Target, a polysaccharide deacetylase from Lachnospiraceae (possibly a single domain): MQDSREKKQCLIFVRNNANDTADRIEAYAKKSGMKVVETIFNTDKKAVERLRYYIERDAIICVLVRDVVDISMELNEIKAVMTLAAEHGISINTGAVKKLP

Starting minibinder, 89 residues: DDLVLKFVFDNLNSKKAIVQALDIFMAVIEALEGMAARGIKTLNMEVKGKGLSLTIEAPVDKDKEEEFKKEREKFAKEHEKFQKKLEKQ

Here is the predicted structure of the unmutated complex.
Amino acid sequence: MQDSREKKQCLIFVRNNANDTADRIEAYAKKSGMKVVETIFNTDKKAVERLRYYIERDAIICVLVRDVVDISMELNEIKAVMTLAAEHGISINTGAVKKLP
Amino acid sequence: DDLVLKFVFDNLNSKKAIVQALDIFMAVIEALEGMAARGIKTLNMEVKGKGLSLTIEAPVDKDKEEEFKKEREKFAKEHEKFQKKLEKQ
Repeated sequence: MQDSREKKQCLIFVRNNANDTADRIEAYAKKSGMKVVETIFNTDKKAVERLRYYIERDAIICVLVRDVVDISMELNEIKAVMTLAAEHGISINTGAVKKLP
Repeated sequence: DDLVLKFVFDNLNSKKAIVQALDIFMAVIEALEGMAARGIKTLNMEVKGKGLSLTIEAPVDKDKEEEFKKEREKFAKEHEKFQKKLEKQ
């Protein structure tokens, strides 16, 4: 109902057991002035359902990932998540753990 | 080794426009899956206002590089045509 404009909120989504990755992304979010509302570890299909829940609530400005493939290896699921996020004005961005050559 | 594509869409004033932009991007991903031996490494979507920036990184085998260049040119033209249509709105 109301915007979450008073504090920029983000969601962290990482692979199962990717604690080092999650820590690095959290540090990036804090340096960027964002509040992390939750860090989701992709343990099963309920993780993606929870991600979609946050997007549908329109409570966050972005989802921080190492890589979008950490959300799903299936292109149809990736497209569905990207479409939903774009419809809500929510970015899906790589954080401080960008892939470099 | 790794090839990077970036598409910038502006003036996405409707849900239909957003879906159409993503349809172009997903067609690029599908074409790259046929050329990328190890799959797609990076998909990034950045949303600012009515703008959408879509980035994809994929390893394309050397023997597939010419095919990739042709597909890239095809999708660049599709992107340009669609972006011009958006600017007329």

The site has a helical face, running from target Leu75 to Glu87, and a neighboring strand, Ser91 to Asn93. The binder lays its first helix on that face and pairs its second strand with the target's. All structures and binding effects here come from computation, not experiment. Each variant is built on the template, the best design so far.

F25L changes binder Phe25, which packs against target Met82. The predicted verdict is a large loss. No reliable pose emerges; leucine may be too small to fill the ring's place.

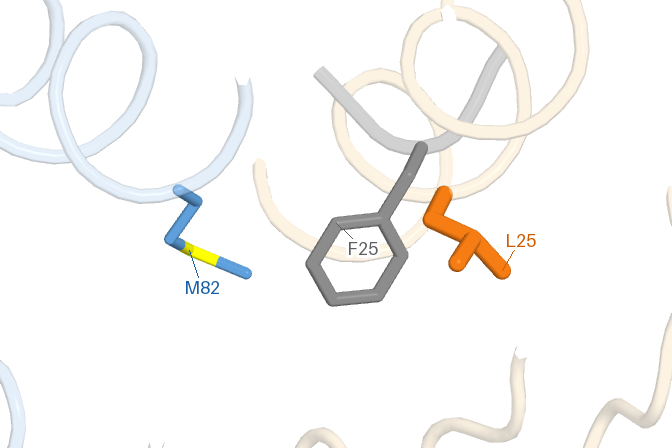
F25L beside target Met82, with the old side chain gray, the new one orange and target residues blue. Each close-up shows one of several predicted models, with close polar atoms joined by dashes; only those that persist from model to model count as bonds in the text.

M45E replaces binder Met45, which nestles among target Met82, Ala85, Ala86 and Ile92 and pairs its backbone with Ile92. It yields a looser predicted binder. The pose becomes uncertain, probably because burying a carboxylate among nonpolar side chains is costly.

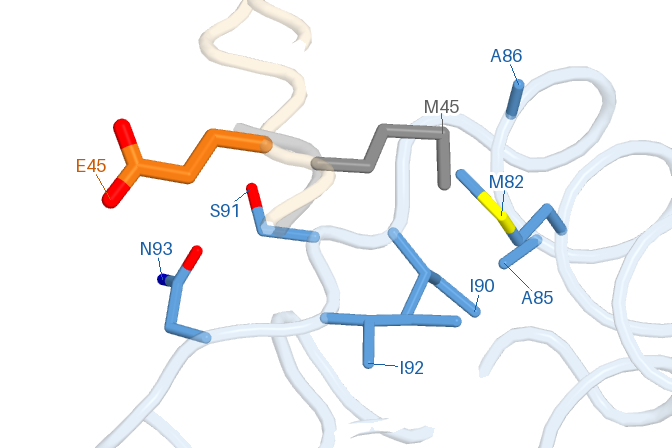
M45E laid onto the template's pose, near target Met82, Ala85, Ala86 and Ile92.

I29Y alters binder Ile29, in contact with target Leu75. This variant looks like a better binder in the model and becomes the template. Tyr29 keeps the same partner, and its broad ring may cover the leucine more fully.

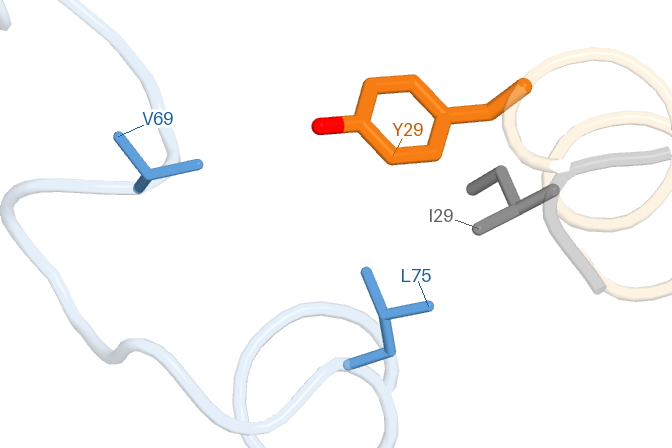
I29Y with target Val69 and Leu75.

L22F changes binder Leu22, which rests on target Lys79, Met82 and Thr83. The complex is predicted to bind far less tightly. It has no dependable pose, suggesting that a rigid ring crowds this spot between the helices.

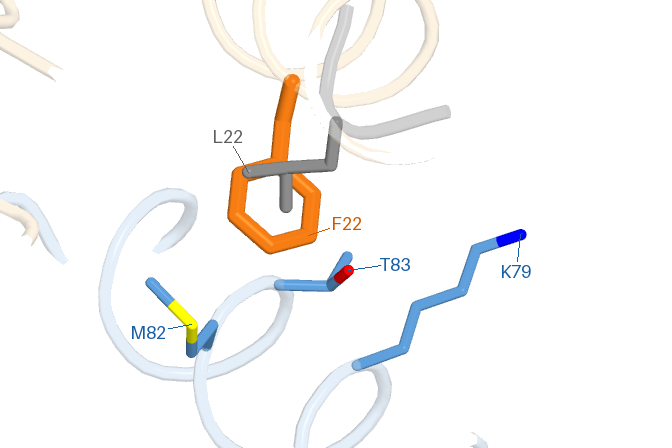
L22F with target Lys79, Met82 and Thr83.

N44D replaces binder Asn44, hydrogen-bonded to the backbone of target Thr94. With it we expect steady binding. Asp44 keeps that bond, adds another to Thr94 and packs against Asn93 and Thr94, perhaps only repaying the cost of desolvating its charge. The template stands.

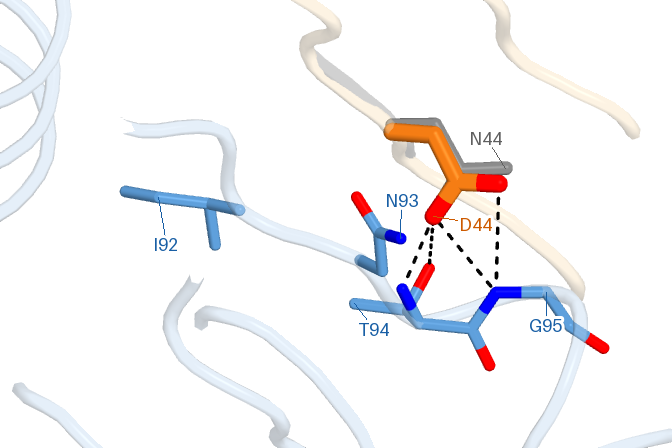
N44D beside target Ile92 to Gly95.

L22F/Y29H changes binder Leu22, on target Lys79, Met82 and Thr83, and binder Tyr29, on Leu75. The binder bearing both greatly underperforms the template in the prediction. Its placement is unresolved. L22F alone does similar damage, so this says little about histidine at 29.

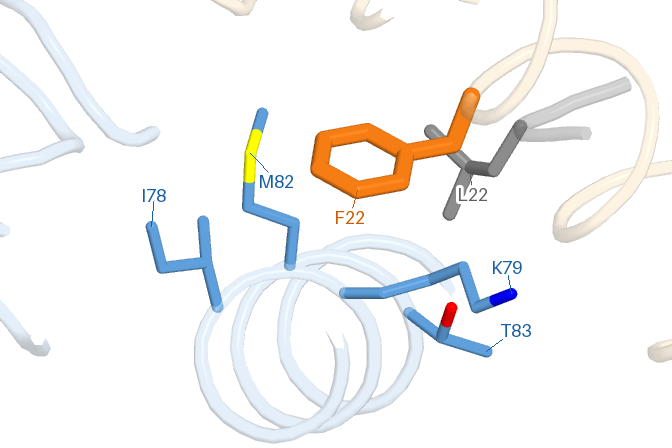
L22F from this pair, with target Ile78, Lys79, Met82 and Thr83.

K15D/E30W alters binder Lys15, salt-bridged to target Glu87, and binder Glu30, which leans on Leu75. The computed result is a large loss, with no settled pose. Aspartate could repel Glu87 and tryptophan could crowd Leu75, but the effects cannot be separated.

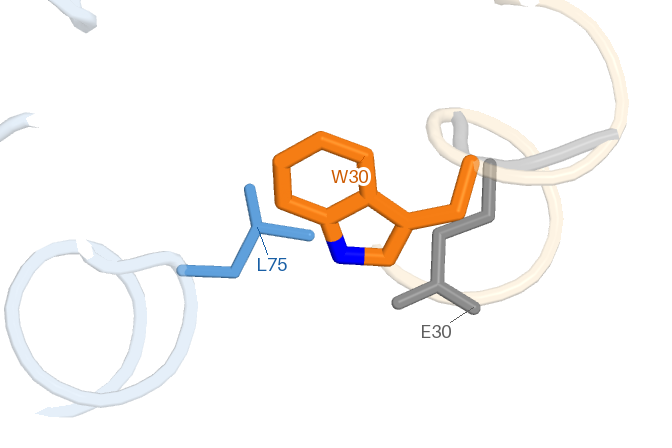
E30W laid onto the template's pose, beside target Leu75.

D23E lengthens binder Asp23, the salt-bridge partner of target Lys79. It gives a looser binder in the model. Glu23 still makes the bridge, so the contacts do not explain the drop; the extra flexibility may carry a cost.

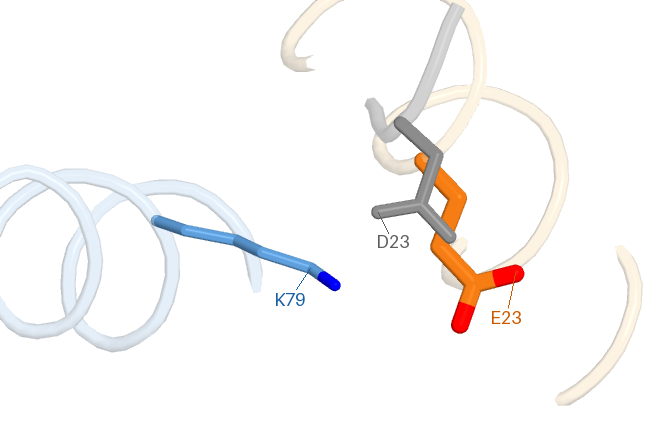
D23E with target Lys79.

L43A/N44S shortens binder Leu43, which packs on target Val68 and Met82, and Asn44; both hydrogen-bond to Thr94. The variant looks neither better nor worse computationally and is not kept. Ala43 makes backbone bonds with Asp67 and Val68, while Ser44 only grazes the target. Binder Lys15 gains Thr83 and Tyr29 gains Val69, so new contacts may offset those lost.

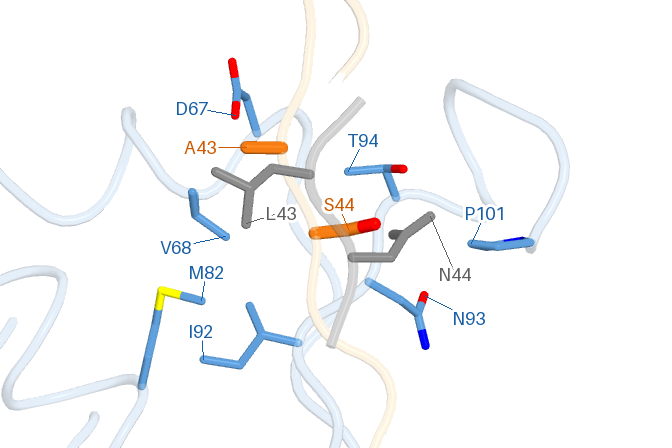
L43A/N44S among target Asp67, Val68, Met82 and Ile92 to Thr94.

F7L changes binder Phe7, on the first strand and without a lasting target contact. The complex is modelled to bind about as tightly as before. Leu7 also stays clear of the target, which likely explains the indifference. The template is unchanged.

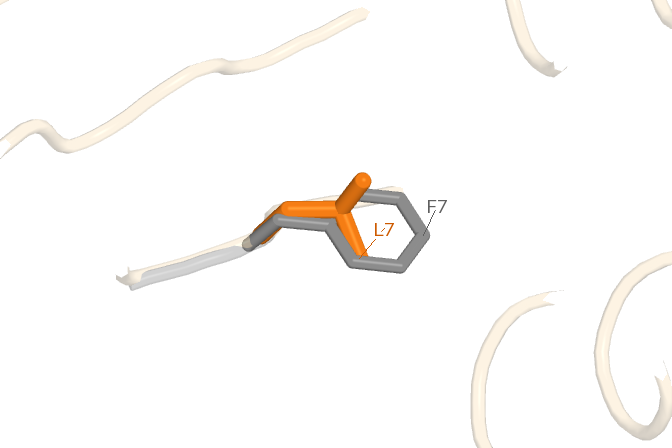
F7L, with no target residue near enough to draw.

L22H/E30N replaces binder Leu22, against target Lys79, Met82 and Thr83, and binder Glu30, against Leu75. We see much looser predicted binding and no trustworthy pose. A polar ring at 22 is a plausible cause, given the phenylalanine result, although E30N may contribute.

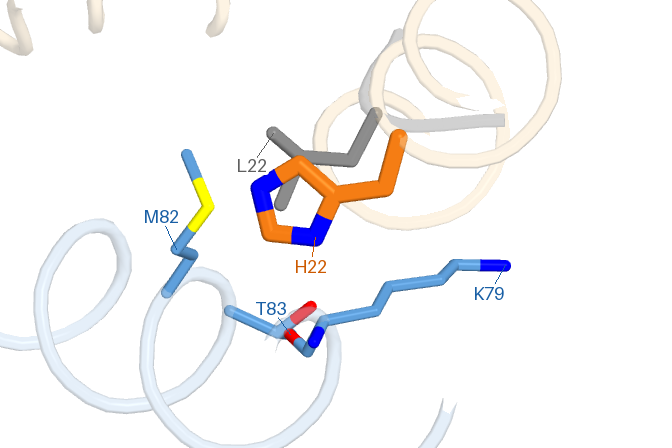
L22H laid onto the template's pose, with target Lys79, Met82 and Thr83.

I40D/E46H changes binder Ile40, a loop residue that brushes target Asp67, and binder Glu46, which brushes Ser91. The pair is predicted to fall far short of the template. No pose is secure, and such faint contacts hardly explain why. Asp40 might repel Asp67 or unsettle the binder's loop, but neither mutation is tested alone.

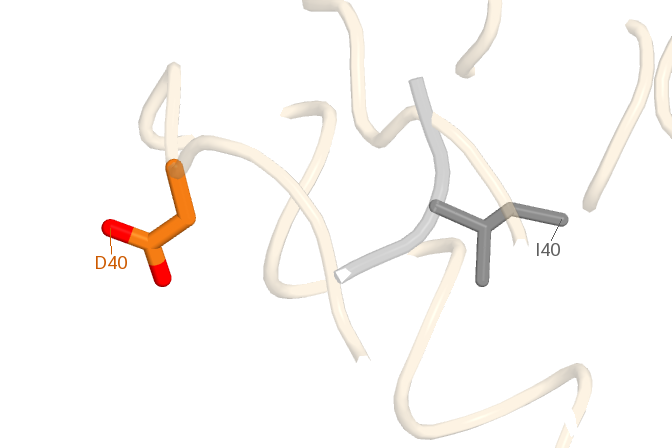
I40D laid onto the template's pose, with no target residue near enough to draw.

M45L puts leucine in place of binder Met45, in the pocket of target Met82, Ala85, Ala86 and Ile92. The modelled verdict is a large loss. Leu45 keeps the backbone bond to Ile92 but packs only against Met82. Hydrophobicity seems insufficient here without methionine's unbranched reach.

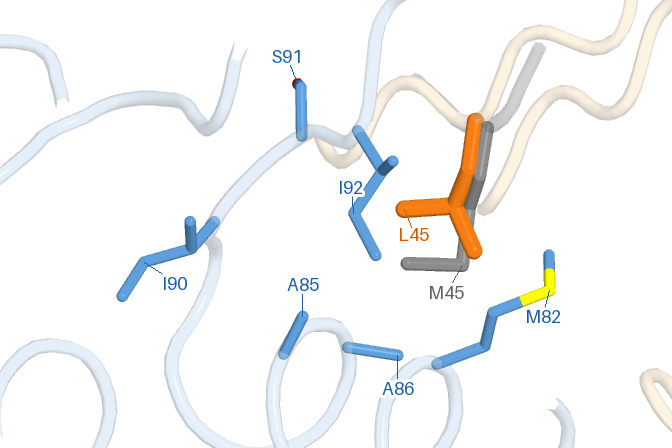
M45L with target Met82, Ala85, Ala86 and Ile92.

V19E/M26L alters binder Val19, which skims target Lys79 and Thr83, and binder Met26, which lies on Leu75 and Lys79. It yields a tighter predicted binder and is the new template. Glu19 packs against Lys79 and Thr83, while Leu26 retains only Lys79. Binder Tyr29 picks up Val69, and Lys15 picks up Thr83 but loses its salt bridge to Glu87. A longer, acidic side chain near Lys79 may help, though the credit belongs to the pair.

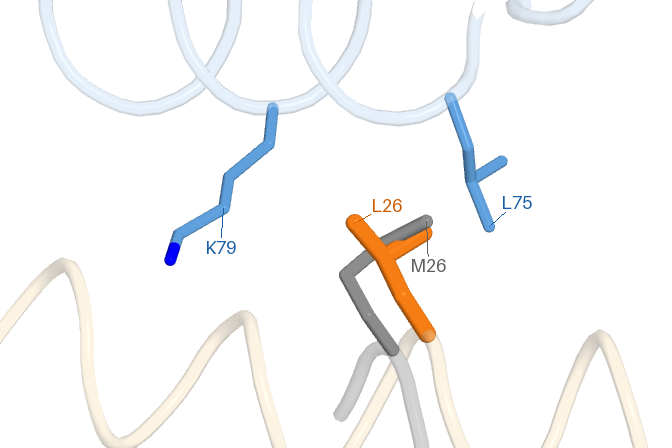
M26L from this pair, with target Leu75 and Lys79.

M45L is made on this template, where binder Met45 still contacts target Met82, Ala85, Ala86 and Ile92. The variant looks like a worse binder in the prediction. Leu45 now packs against both Met82 and Ile92 and keeps the backbone pairing, but again misses the alanines, supporting the need for reach.

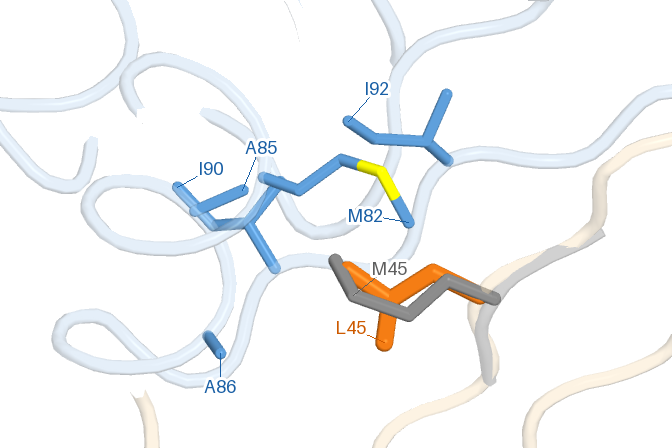
M45L with target Met82, Ala85, Ala86, Ile90 and Ile92.

T42I replaces binder Thr42, only loosely in touch with target Asp67, Thr94 and Lys98. The complex is computed to bind more tightly, and the mutation is carried forward. Ile42 packs against Val68 and Val69 and makes backbone bonds with Asp67 and Val68. Binder Glu46 gains a hydrogen bond to Ser91, and Lys41 settles against Asp67, albeit near the like-charged Arg66. Binder Phe25 loses Met82 and Leu43 loses Val68. Isoleucine probably anchors this end of the strand on the two valines, outweighing those costs.

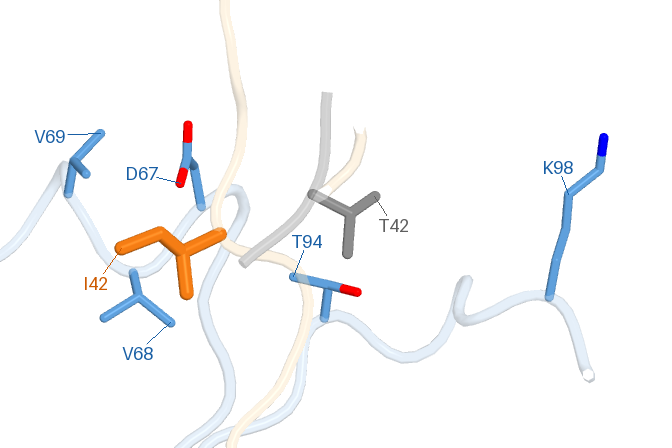
T42I with target Asp67, Val68, Val69, Thr94 and Lys98.

K6E reverses the charge of binder Lys6, which has no persistent target contact. The prediction is steady binding. Binder Leu43 gains packing against Thr94, but Glu6 remains off the interface, where its charge seems to matter little. It is not kept.

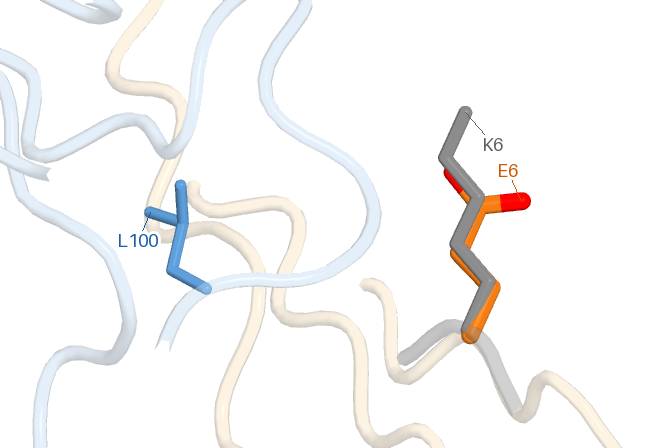
K6E with target Leu100.

The best design carries V19E/M26L/I29Y/T42I and is predicted to bind far better than the start, with a confidently modelled interface: DDLVLKFVFDNLNSKKAIEQALDIFLAVYEALEGMAARGIKILNMEVKGKGLSLTIEAPVDKDKEEEFKKEREKFAKEHEKFQKKLEKQ

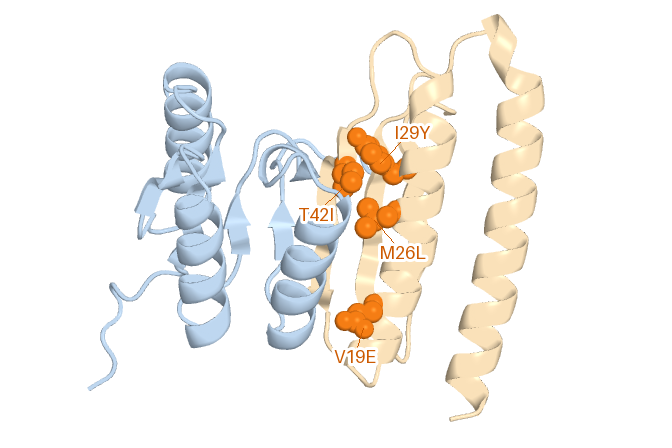
The final complex, target pale blue and binder pale orange, with side chains that differ from the start as orange spheres.

The predictions favor a nonpolar center on target Met82. Binder position 45 wants methionine, long enough to reach Ala85, Ala86 and Ile92, and position 22 wants leucine against Met82 and Thr83. Phenylalanine is preferred to leucine at 25, although its direct contact is absent from the final model. Binder Ile18, Val47 and Leu52 complete the packing around target Ala86.

Around that center, the models favor tyrosine at binder 29, over target Leu75 and Val69, and isoleucine at 42, on Val68 and Val69, with backbone bonds along the binder strand to Val68, Ile92 and Thr94. Target Lys79 is best met by aspartate at 23, with Glu19 and Leu26 supported as a pair. Binder positions 6, 7, 43 and 44 tolerate the mutations tried.

The predictions argue against charge or branching at 45, rings at 22 and glutamate at 23. K15D/E30W and I40D/E46H are also best avoided, though neither loss can be assigned to a single mutation.